The target is a CopG family transcriptional regulator from Paenibacillaceae: MSKREEKEVVVPASAPLAESAYEKAQFLVSSRYTPAQRDILAAVLEDGKSYTDNQAKQALETYLRKELK

The starting binder is an antibody Fv: VH: QVQLVESGGGVVQPGRSLRLSCAASGFTFSSYSMHWVRQTPDRGLEWVAIIYTEEGIKFYADSVKGRFTISRDNYKNTLYLQMNSLRAEDTAVYFCARSPSSSTTTRALDYWGQGTLVTVSS VL: DIQMTQSPSTLSASVGDRVTITCRASQSISSRLAWYQQKPGKAPKLLIYKASSLHTGVPSRFSGSGSGTEFTLTISGLQPDDFVTYYCLQAGLRMTFGQGTKVEIK

Predicted starting complex, target first:
């Protein structure tokens, strides 16, 4: 009889995680964004390029600020 | 069975205001983005405004921004267009239309009303 | 901001003909393109969405193709009811229409 050791995943508390980047097409189907946000991202992101979530959120904020002017 | 019925068009003088309504039936109104589109014989079709399902999100064509306000009442299944400071070039047939909110890359205006005529004339 | 240039403005043809209508976008719109038919005194009717997908109930003689900046609507075997006006729409955030193509009987 053998017990398999469970490997506990330890996330380093102080190490920054590398930001994941996604292609434009992935943002346009992501449930993390509302339909309006996906429409804005479709308009302002470049086809064939990759962005992090933070970059996408910045693009959304920039566009919405511009529309208020 | 999807129905969109516009009303509130008429003849008004430049500088005046008019409010259009679009009564929706046969679908879950609150699940769709709603649009206004206008048409003239010489300029063809022109998109005017969109209002999304999420709170307060709306966009306008530059030609109407600051003068027109799109709004919706999901309880009454009604879309509105408040048109202020009307100009002669706003004369058109105004249509309401819906678009699916489930995919931004495939969006289309899949059902339209029959339109209401707005004439801005001195 | 995205301009749609539709050509030709007017097209003369006969019943049974195959015709094509072209729309060109001022910048890439991927496949966010729809085609509409409009009969006099009526609202536009959706024919094609996503550049090439046939809307429910639309006859198979209508087809769409293209992506990026160049798009075509093809009508194979024109019928009497097809002699009306057609519009393309870029279905992005700030939608824009082509100026229309009137298909007239020769």
């Amino acid at each position: 009889m053998s017990k398999r050791e469970e490997k506990e995943v330890v996330v380093p508390a102080s190490a920054p995680l590398a930001e994941s980047a996604y292609e434009k097409a992935q943002f346009l189907v992501s449930s993390r964004y509302t339909p309006a946000q996906r429409d804005i991202l479709a308009a302002v992101l470049e086809d064939g390029k990759s962005y992090t979530d933070n970059q996408a959120k910045q693009a959304l904020e920039t566009y919405l600020r511009k529309e208020l002017k | 069975q999807v129905q969109l019925v516009e009303s509130g068009g008429g003849v008004v003088q430049p500088g005046r205001s008019l409010r259009l309504s679009c009564a929706a039936s046969g679908f879950t109104f609150s699940s769709y983005s709603m649009h206004w589109v206008r048409q003239t014989p010489d300029r063809g079709l022109e998109w005017v405004a969109i209002i999304y399902t999420e709170e307060g999100i709306k966009f306008y064509a530059d030609s109407v921004k600051g003068r027109f306000t799109i709004s919706r009442d999901n309880y009454k299944n009604t879309l509105y267009l408040q048109m202020n400071s009307l100009r002669a070039e706003d004369t058109a047939v105004y249509f309401c239309a819906r678009s699916p909110s489930s995919s931004t890359t495939t969006r289309a205006l899949d059902y339209w009303g029959q339109g209401t005529l707005v004439t801005v004339s001195s | 901001d995205i301009q749609m240039t539709q050509s030709p403005s007017t097209l003369s043809a006969s019943v049974g003909d195959r015709v094509t209508i072209t729309c060109r976008a001022s910048q890439s719109i991927s496949s966010r393109l729809a085609w509409y038919q409009q009969k006099p005194g009526k609202a536009p009717k959706l024919l094609i969405y996503k550049a090439s997908s046939l809307h429910t109930g639309v006859p198979s003689r209508f087809s769409g193709s293209g992506s990026g900046t160049e798009f075509t609507l093809t009508i194979s075997g024109l019928q009497p009811d097809d002699f009306v006006t057609y519009y393309c729409l870029q279905a992005g955030l700030r939608m824009t229409f082509g100026q229309g193509t009137k298909v007239e009987i020769k």

Numbering runs sequentially along each chain, without an antibody scheme. The site is mostly helical, with target P35, A36, I40, Y63 and L64 offering nonpolar surface alongside acidic D39 and E67. Initially, heavy-chain Y52 and R107 and light-chain L93 meet target D39, while heavy-chain K65 and light-chain R94 pair with target E67. All structures and binding effects here are computed rather than measured.

## Variant 1

Judged against the start, heavy-chain Y52→W and R107→L with light-chain L93→M and R94→K confer greatly diminished predicted binding. The original residues supply a hydrogen bond and salt bridge to target D39, packing around it, and a salt bridge to target E67. No reliable pose emerges, so the damage cannot be traced to one substitution.

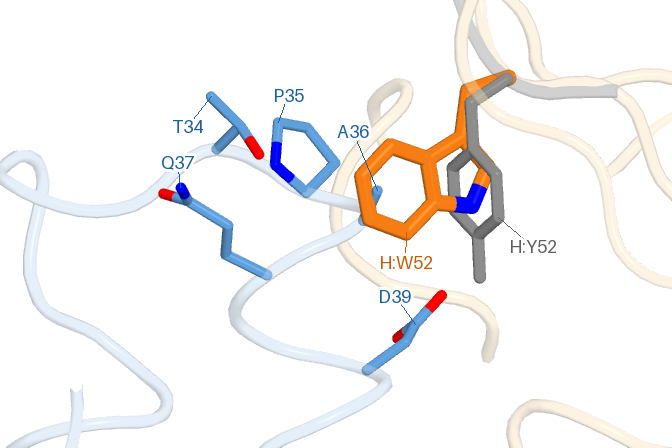
Heavy-chain Y52→W on the earlier pose near target P35, A36 and D39, with the old side chain gray, the new orange and the target blue. The close-ups each come from a single predicted structure, whose polar contacts are dashed; a bond that most other predictions lack is treated as absent in the text.

## Variant 2

Predicted binding after heavy-chain R107→P and light-chain L93→V is improved. Proline gives up the salt bridge to target D39, while the smaller valine still rests against target D39, I40 and Y63. Light-chain R32 gains packing on target A42. A better-shaped loop may outweigh the lost charge pair, though the contacts do not establish this. Both substitutions carry forward.

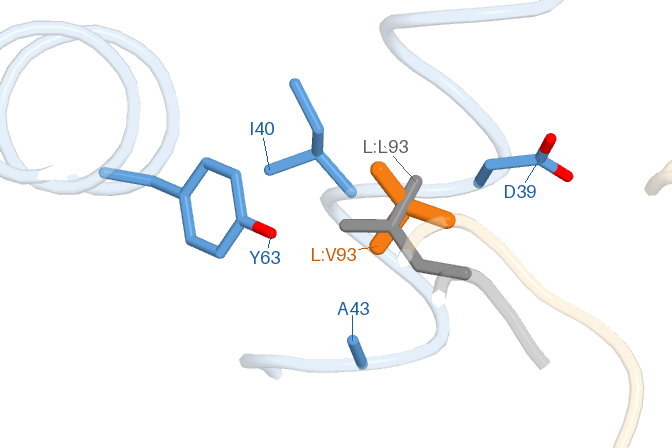
Light-chain L93→V beside target D39, I40 and Y63.

## Variant 3

With heavy-chain Y52→K, T105→L and T106→Q plus light-chain S30→R, the target is expected to find this binder a much looser partner. Beforehand, heavy-chain Y52 and T106 hydrogen-bond to target D39, heavy-chain T105 contacts target L28 and R38, and light-chain S30 bonds to target D47. The replacements may disrupt this polar network, but their placement is uncertain.

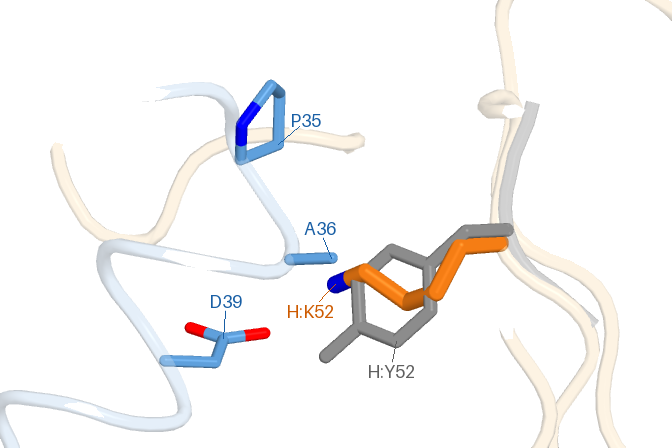
Heavy-chain Y52→K on the earlier pose, near target P35, A36 and D39.

## Variant 4

Against the running best, heavy-chain F59→Y, S103→P and T104→I with light-chain R94→S sharply diminish modelled binding. The old phenylalanine lies against target I40, Y63, L64 and E67, and heavy-chain S103 and T104 make backbone hydrogen bonds to target R38. Proline could distort that loop, and serine cannot reproduce arginine's salt bridge to target E67. There is no dependable pose to check either idea.

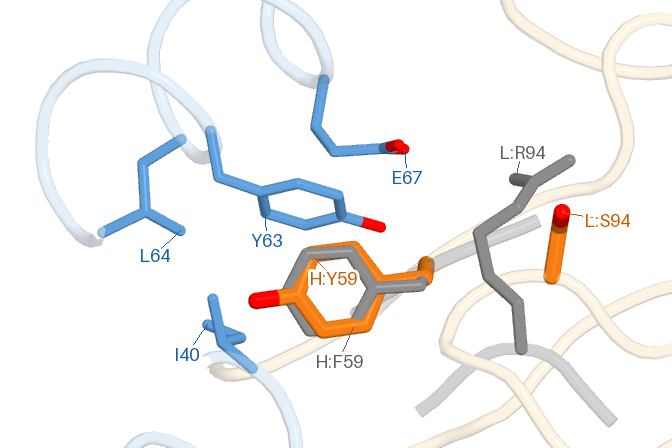
Heavy-chain F59→Y and light-chain R94→S with target I40, Y63, L64 and E67.

## Variant 5

After heavy-chain S99→R and light-chain R32→W, predicted binding is reduced. The new arginine forms a salt bridge with target D39, where serine had no lasting contact. Tryptophan keeps the packing on target A42, adds L28 and removes a positive charge near target K24. These changes look favorable, so the contacts leave the decline unexplained.

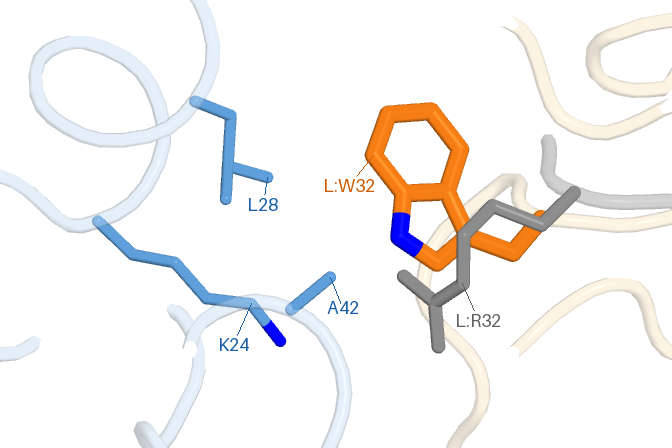
Light-chain R32→W beside target K24, L28 and A42.

## Variant 6

If light-chain G92→T and M95→K are introduced, the target is predicted to find a tighter partner. Glycine only grazes target D39, whereas threonine packs against target A42 and A43. Lysine turns a position without steady contact into a salt bridge to target D39. The pose shifts, bringing heavy-chain S101 to target R38 and heavy-chain S103 to target S31 and R38. Packing and charge pairing plausibly both help, and both substitutions are kept.

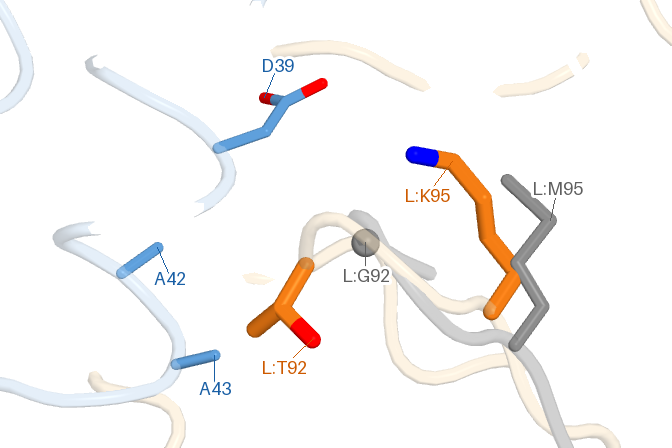
Light-chain G92→T and M95→K with target D39, A42 and A43.

## Variant 7

Compared with the new running best, heavy-chain Y52→M and light-chain V93→Y confer far weaker computed binding. Methionine lacks the hydroxyl that bonds to target D39. Valine fits against target D39, I40 and Y63 and shares a backbone hydrogen bond with D39, so a bulky tyrosine may crowd that spot. The complex cannot be placed confidently.

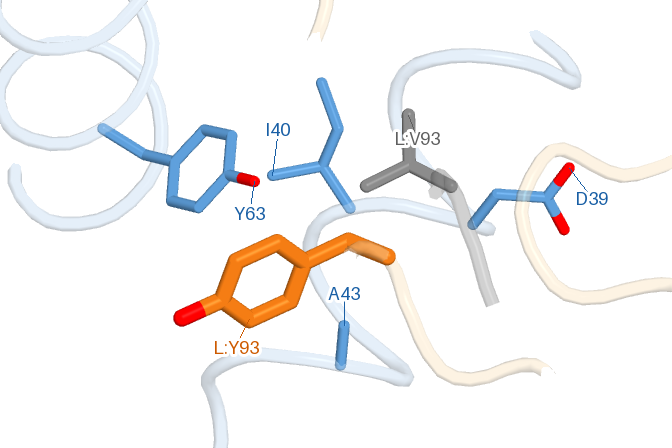
Light-chain V93→Y near target D39, I40 and Y63.

## Variant 8

Predicted binding after heavy-chain T53→A and S99→R is essentially unchanged. Heavy-chain position 53 makes no steady contact either way. Arginine again pairs with target D39, but heavy-chain S101 loses target P35 and R38, and heavy-chain S103 loses target S31. The gain and losses may cancel, and neither substitution is kept.

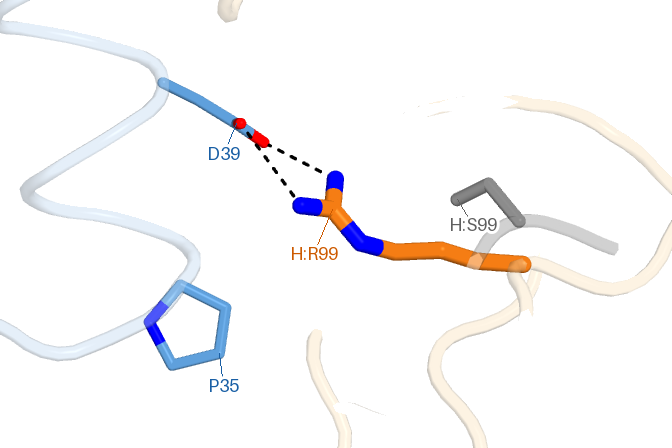
Heavy-chain S99→R with target P35 and D39.

## Variant 9

Given heavy-chain S101→D and S102→D plus light-chain S30→D and T92→V, the binder is expected to be a looser partner. Both heavy-chain positions lose touch with target R38. Light-chain S30 hydrogen-bonds to target K24 and D47, whereas aspartate pairs with the first but puts like charge beside the second. A neutral hydroxyl probably suits these oppositely charged neighbors better. Valine preserves threonine's packing, although light-chain I2 leaves target A43.

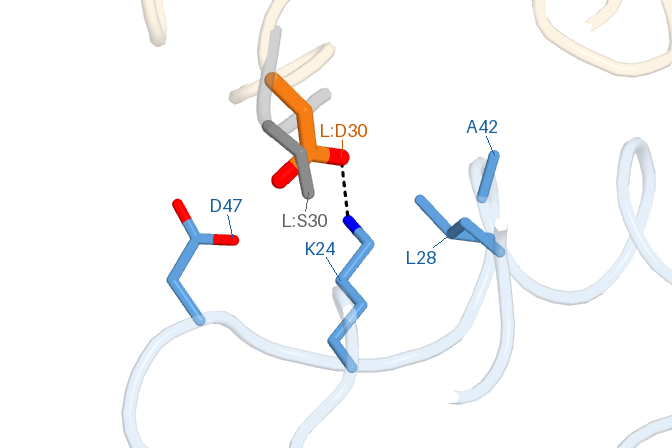
Light-chain S30→D near target K24 and D47.

## Variant 10

Judged against the running best, light-chain S28→L and R94→Y confer greatly diminished predicted binding. Leucine replaces a hydrogen bond to target D47 with nonpolar contact, a poor match for a carboxylate. Tyrosine reduces the salt bridge with target E67 to a hydrogen bond. Contacts with target L64 and A43 also disappear, and a new backbone bond from heavy-chain S102 to target R38 apparently cannot compensate.

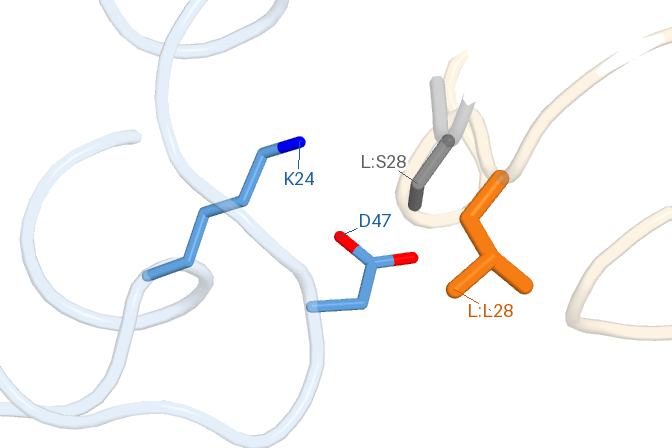
Light-chain S28→L with target K24 and D47.

## Variant 11

Modelled binding after heavy-chain Y52→F and light-chain S28→T is severely reduced. Phenylalanine keeps the ring that covers target P35 and A36 but lacks the hydroxyl for target D39. Threonine could in principle retain serine's bond to target D47, which makes the missing tyrosine hydroxyl the likelier cause. Without a trustworthy pose, that remains an inference.

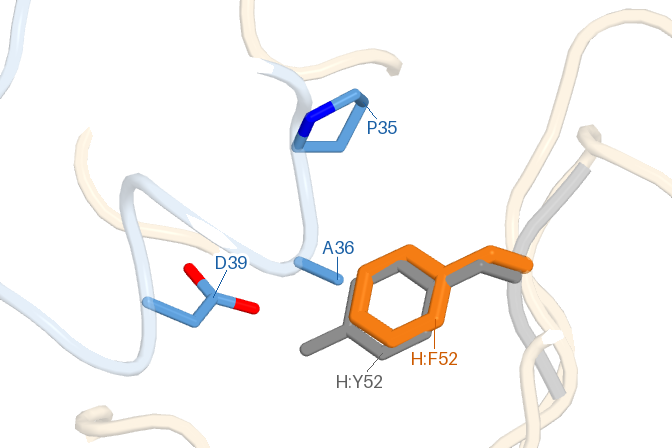
Heavy-chain Y52→F on the earlier pose, beside target P35, A36 and D39.

## Variant 12

If heavy-chain F59→Y and light-chain R94→W are built in, the target is predicted to find a far looser partner. Where phenylalanine touches target I40, Y63, L64 and E67, tyrosine keeps only Y63. Tryptophan settles against target A43 and Y63 and forfeits the salt bridge to E67. Extra aromatic surface seems a poor exchange for these contacts.

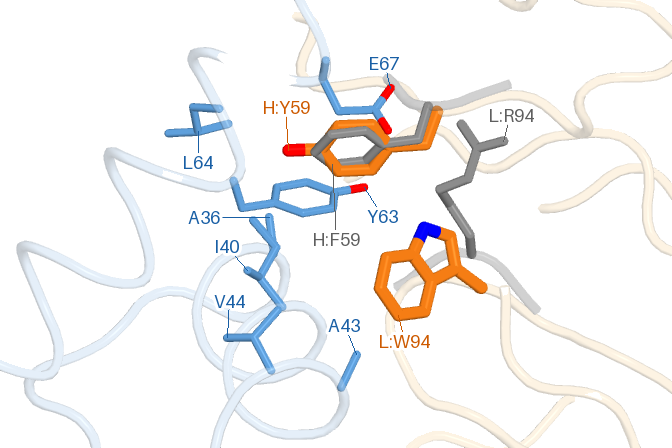
Heavy-chain F59→Y and light-chain R94→W among target A43, Y63, L64 and E67.

## Variant 13

Relative to the running best, heavy-chain I50→L, E55→V and S103→F with light-chain R32→S confer much weaker computed binding. The first two positions have little contact to lose. Phenylalanine trades serine's fit against target V29, S31 and R38 for a backbone bond to D39, and the pose shifts. Light-chain R32 by now forms a salt bridge with target D39 and packs against A42; serine does neither. Both losses probably contribute.

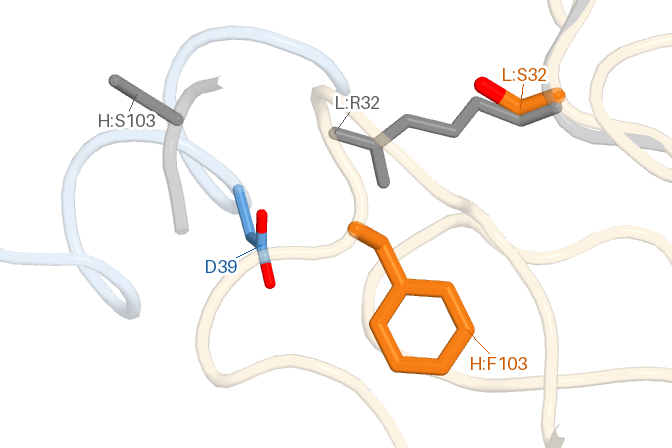
Heavy-chain S103→F and light-chain R32→S near target D39, with the old binder laid onto the new pose.

## Variant 14

After heavy-chain I57→S and K58→Q with light-chain I29→V and A91→L, predicted binding is improved. Heavy-chain position 57 still brushes target A36, and its neighbor still lacks steady contact. Light-chain position 29 loses a faint touch on target A42, light-chain position 91 still grazes target D39, and light-chain I2 leaves target A43. These contacts do not explain the gain. All four substitutions carry forward.

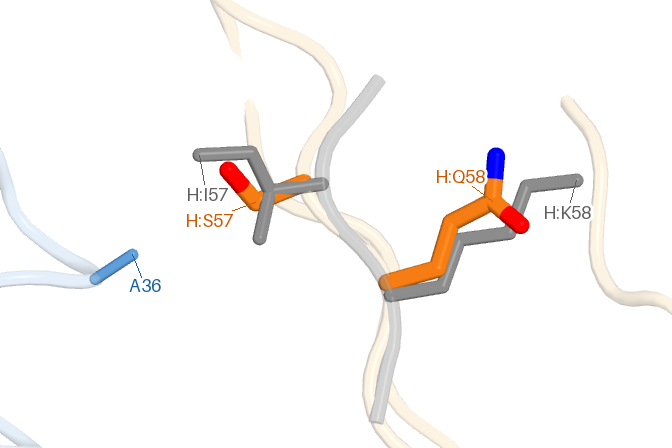
Heavy-chain I57→S and K58→Q with target A36.

## Variant 15

With heavy-chain S103→Y and light-chain S30→N, R32→A and T92→K, the binder is expected to be a much looser partner. Tyrosine only skims target L28 and R38, losing serine's close fit. Asparagine bonds to the backbone of target L45 instead of K24 and D47, alanine drops the salt bridge to target D39, and lysine keeps target A43 but not A42. The pose shifts, suggesting a broadly disturbed fit.

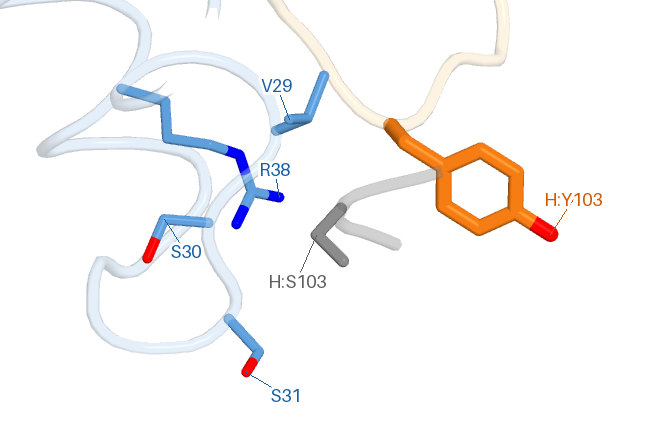
Heavy-chain S103→Y near target V29, S31 and R38.

## Variant 16

Against the running best, heavy-chain Y52→F, E55→Q and S103→L with light-chain S28→T greatly diminish predicted binding. The hydroxyl that bonds to target D39 is again missing, and leucine may be too large beside target V29, S31 and R38. The other substitutions alter residues touching target T34 and D47. No reliable pose is available to separate these effects.

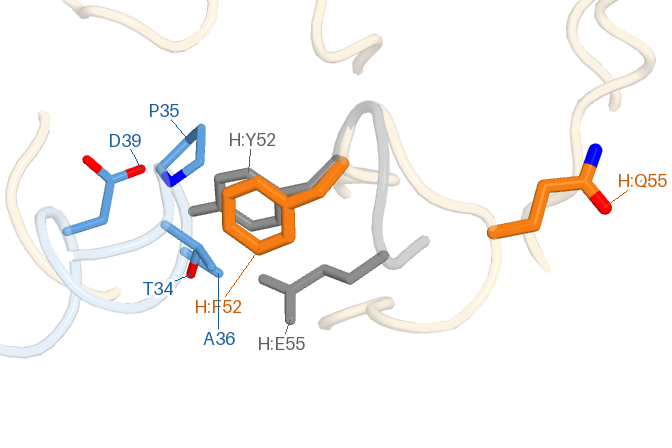
Heavy-chain Y52→F and E55→Q on the earlier pose, near target T34, P35 and D39.

## The final design

Variant 14 is the overall best, with a confidently modelled interface and far better predicted binding than the start. It carries heavy-chain I57→S, K58→Q and R107→P, and light-chain I29→V, A91→L, G92→T, L93→V and M95→K.

Its sequence is: VH: QVQLVESGGGVVQPGRSLRLSCAASGFTFSSYSMHWVRQTPDRGLEWVAIIYTEEGSQFYADSVKGRFTISRDNYKNTLYLQMNSLRAEDTAVYFCARSPSSSTTTPALDYWGQGTLVTVSS VL: DIQMTQSPSTLSASVGDRVTITCRASQSVSSRLAWYQQKPGKAPKLLIYKASSLHTGVPSRFSGSGSGTEFTLTISGLQPDDFVTYYCLQLTVRKTFGQGTKVEIK

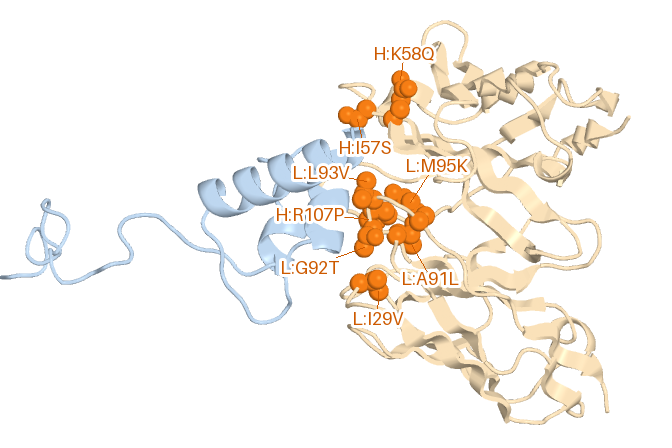
The final complex, with the target pale blue, the binder pale orange and side chains that differ from the start as orange spheres.

## What this target wants

The predictions favor surrounding target D39 with a hydroxyl-bearing ring at heavy-chain Y52, positive charges at light-chain R32 and K95, and a compact hydrophobe at light-chain V93. Target E67 suits the positive charges of heavy-chain K65 and light-chain R94, with heavy-chain F59 packing nearby. Small polar residues complete the interface: heavy-chain S101 and S103 at target R38, light-chain S28 and S30 at target D47, and light-chain T92 over target A42 and A43.

No substitution is tested alone, so these preferences are inferred. Still, the predictions consistently disfavor variants that replace heavy-chain Y52 or light-chain R32 or R94, or put bulk at heavy-chain S103. They also argue against placing an acid beside target D47, or adding a salt bridge at the expense of a loop that already fits.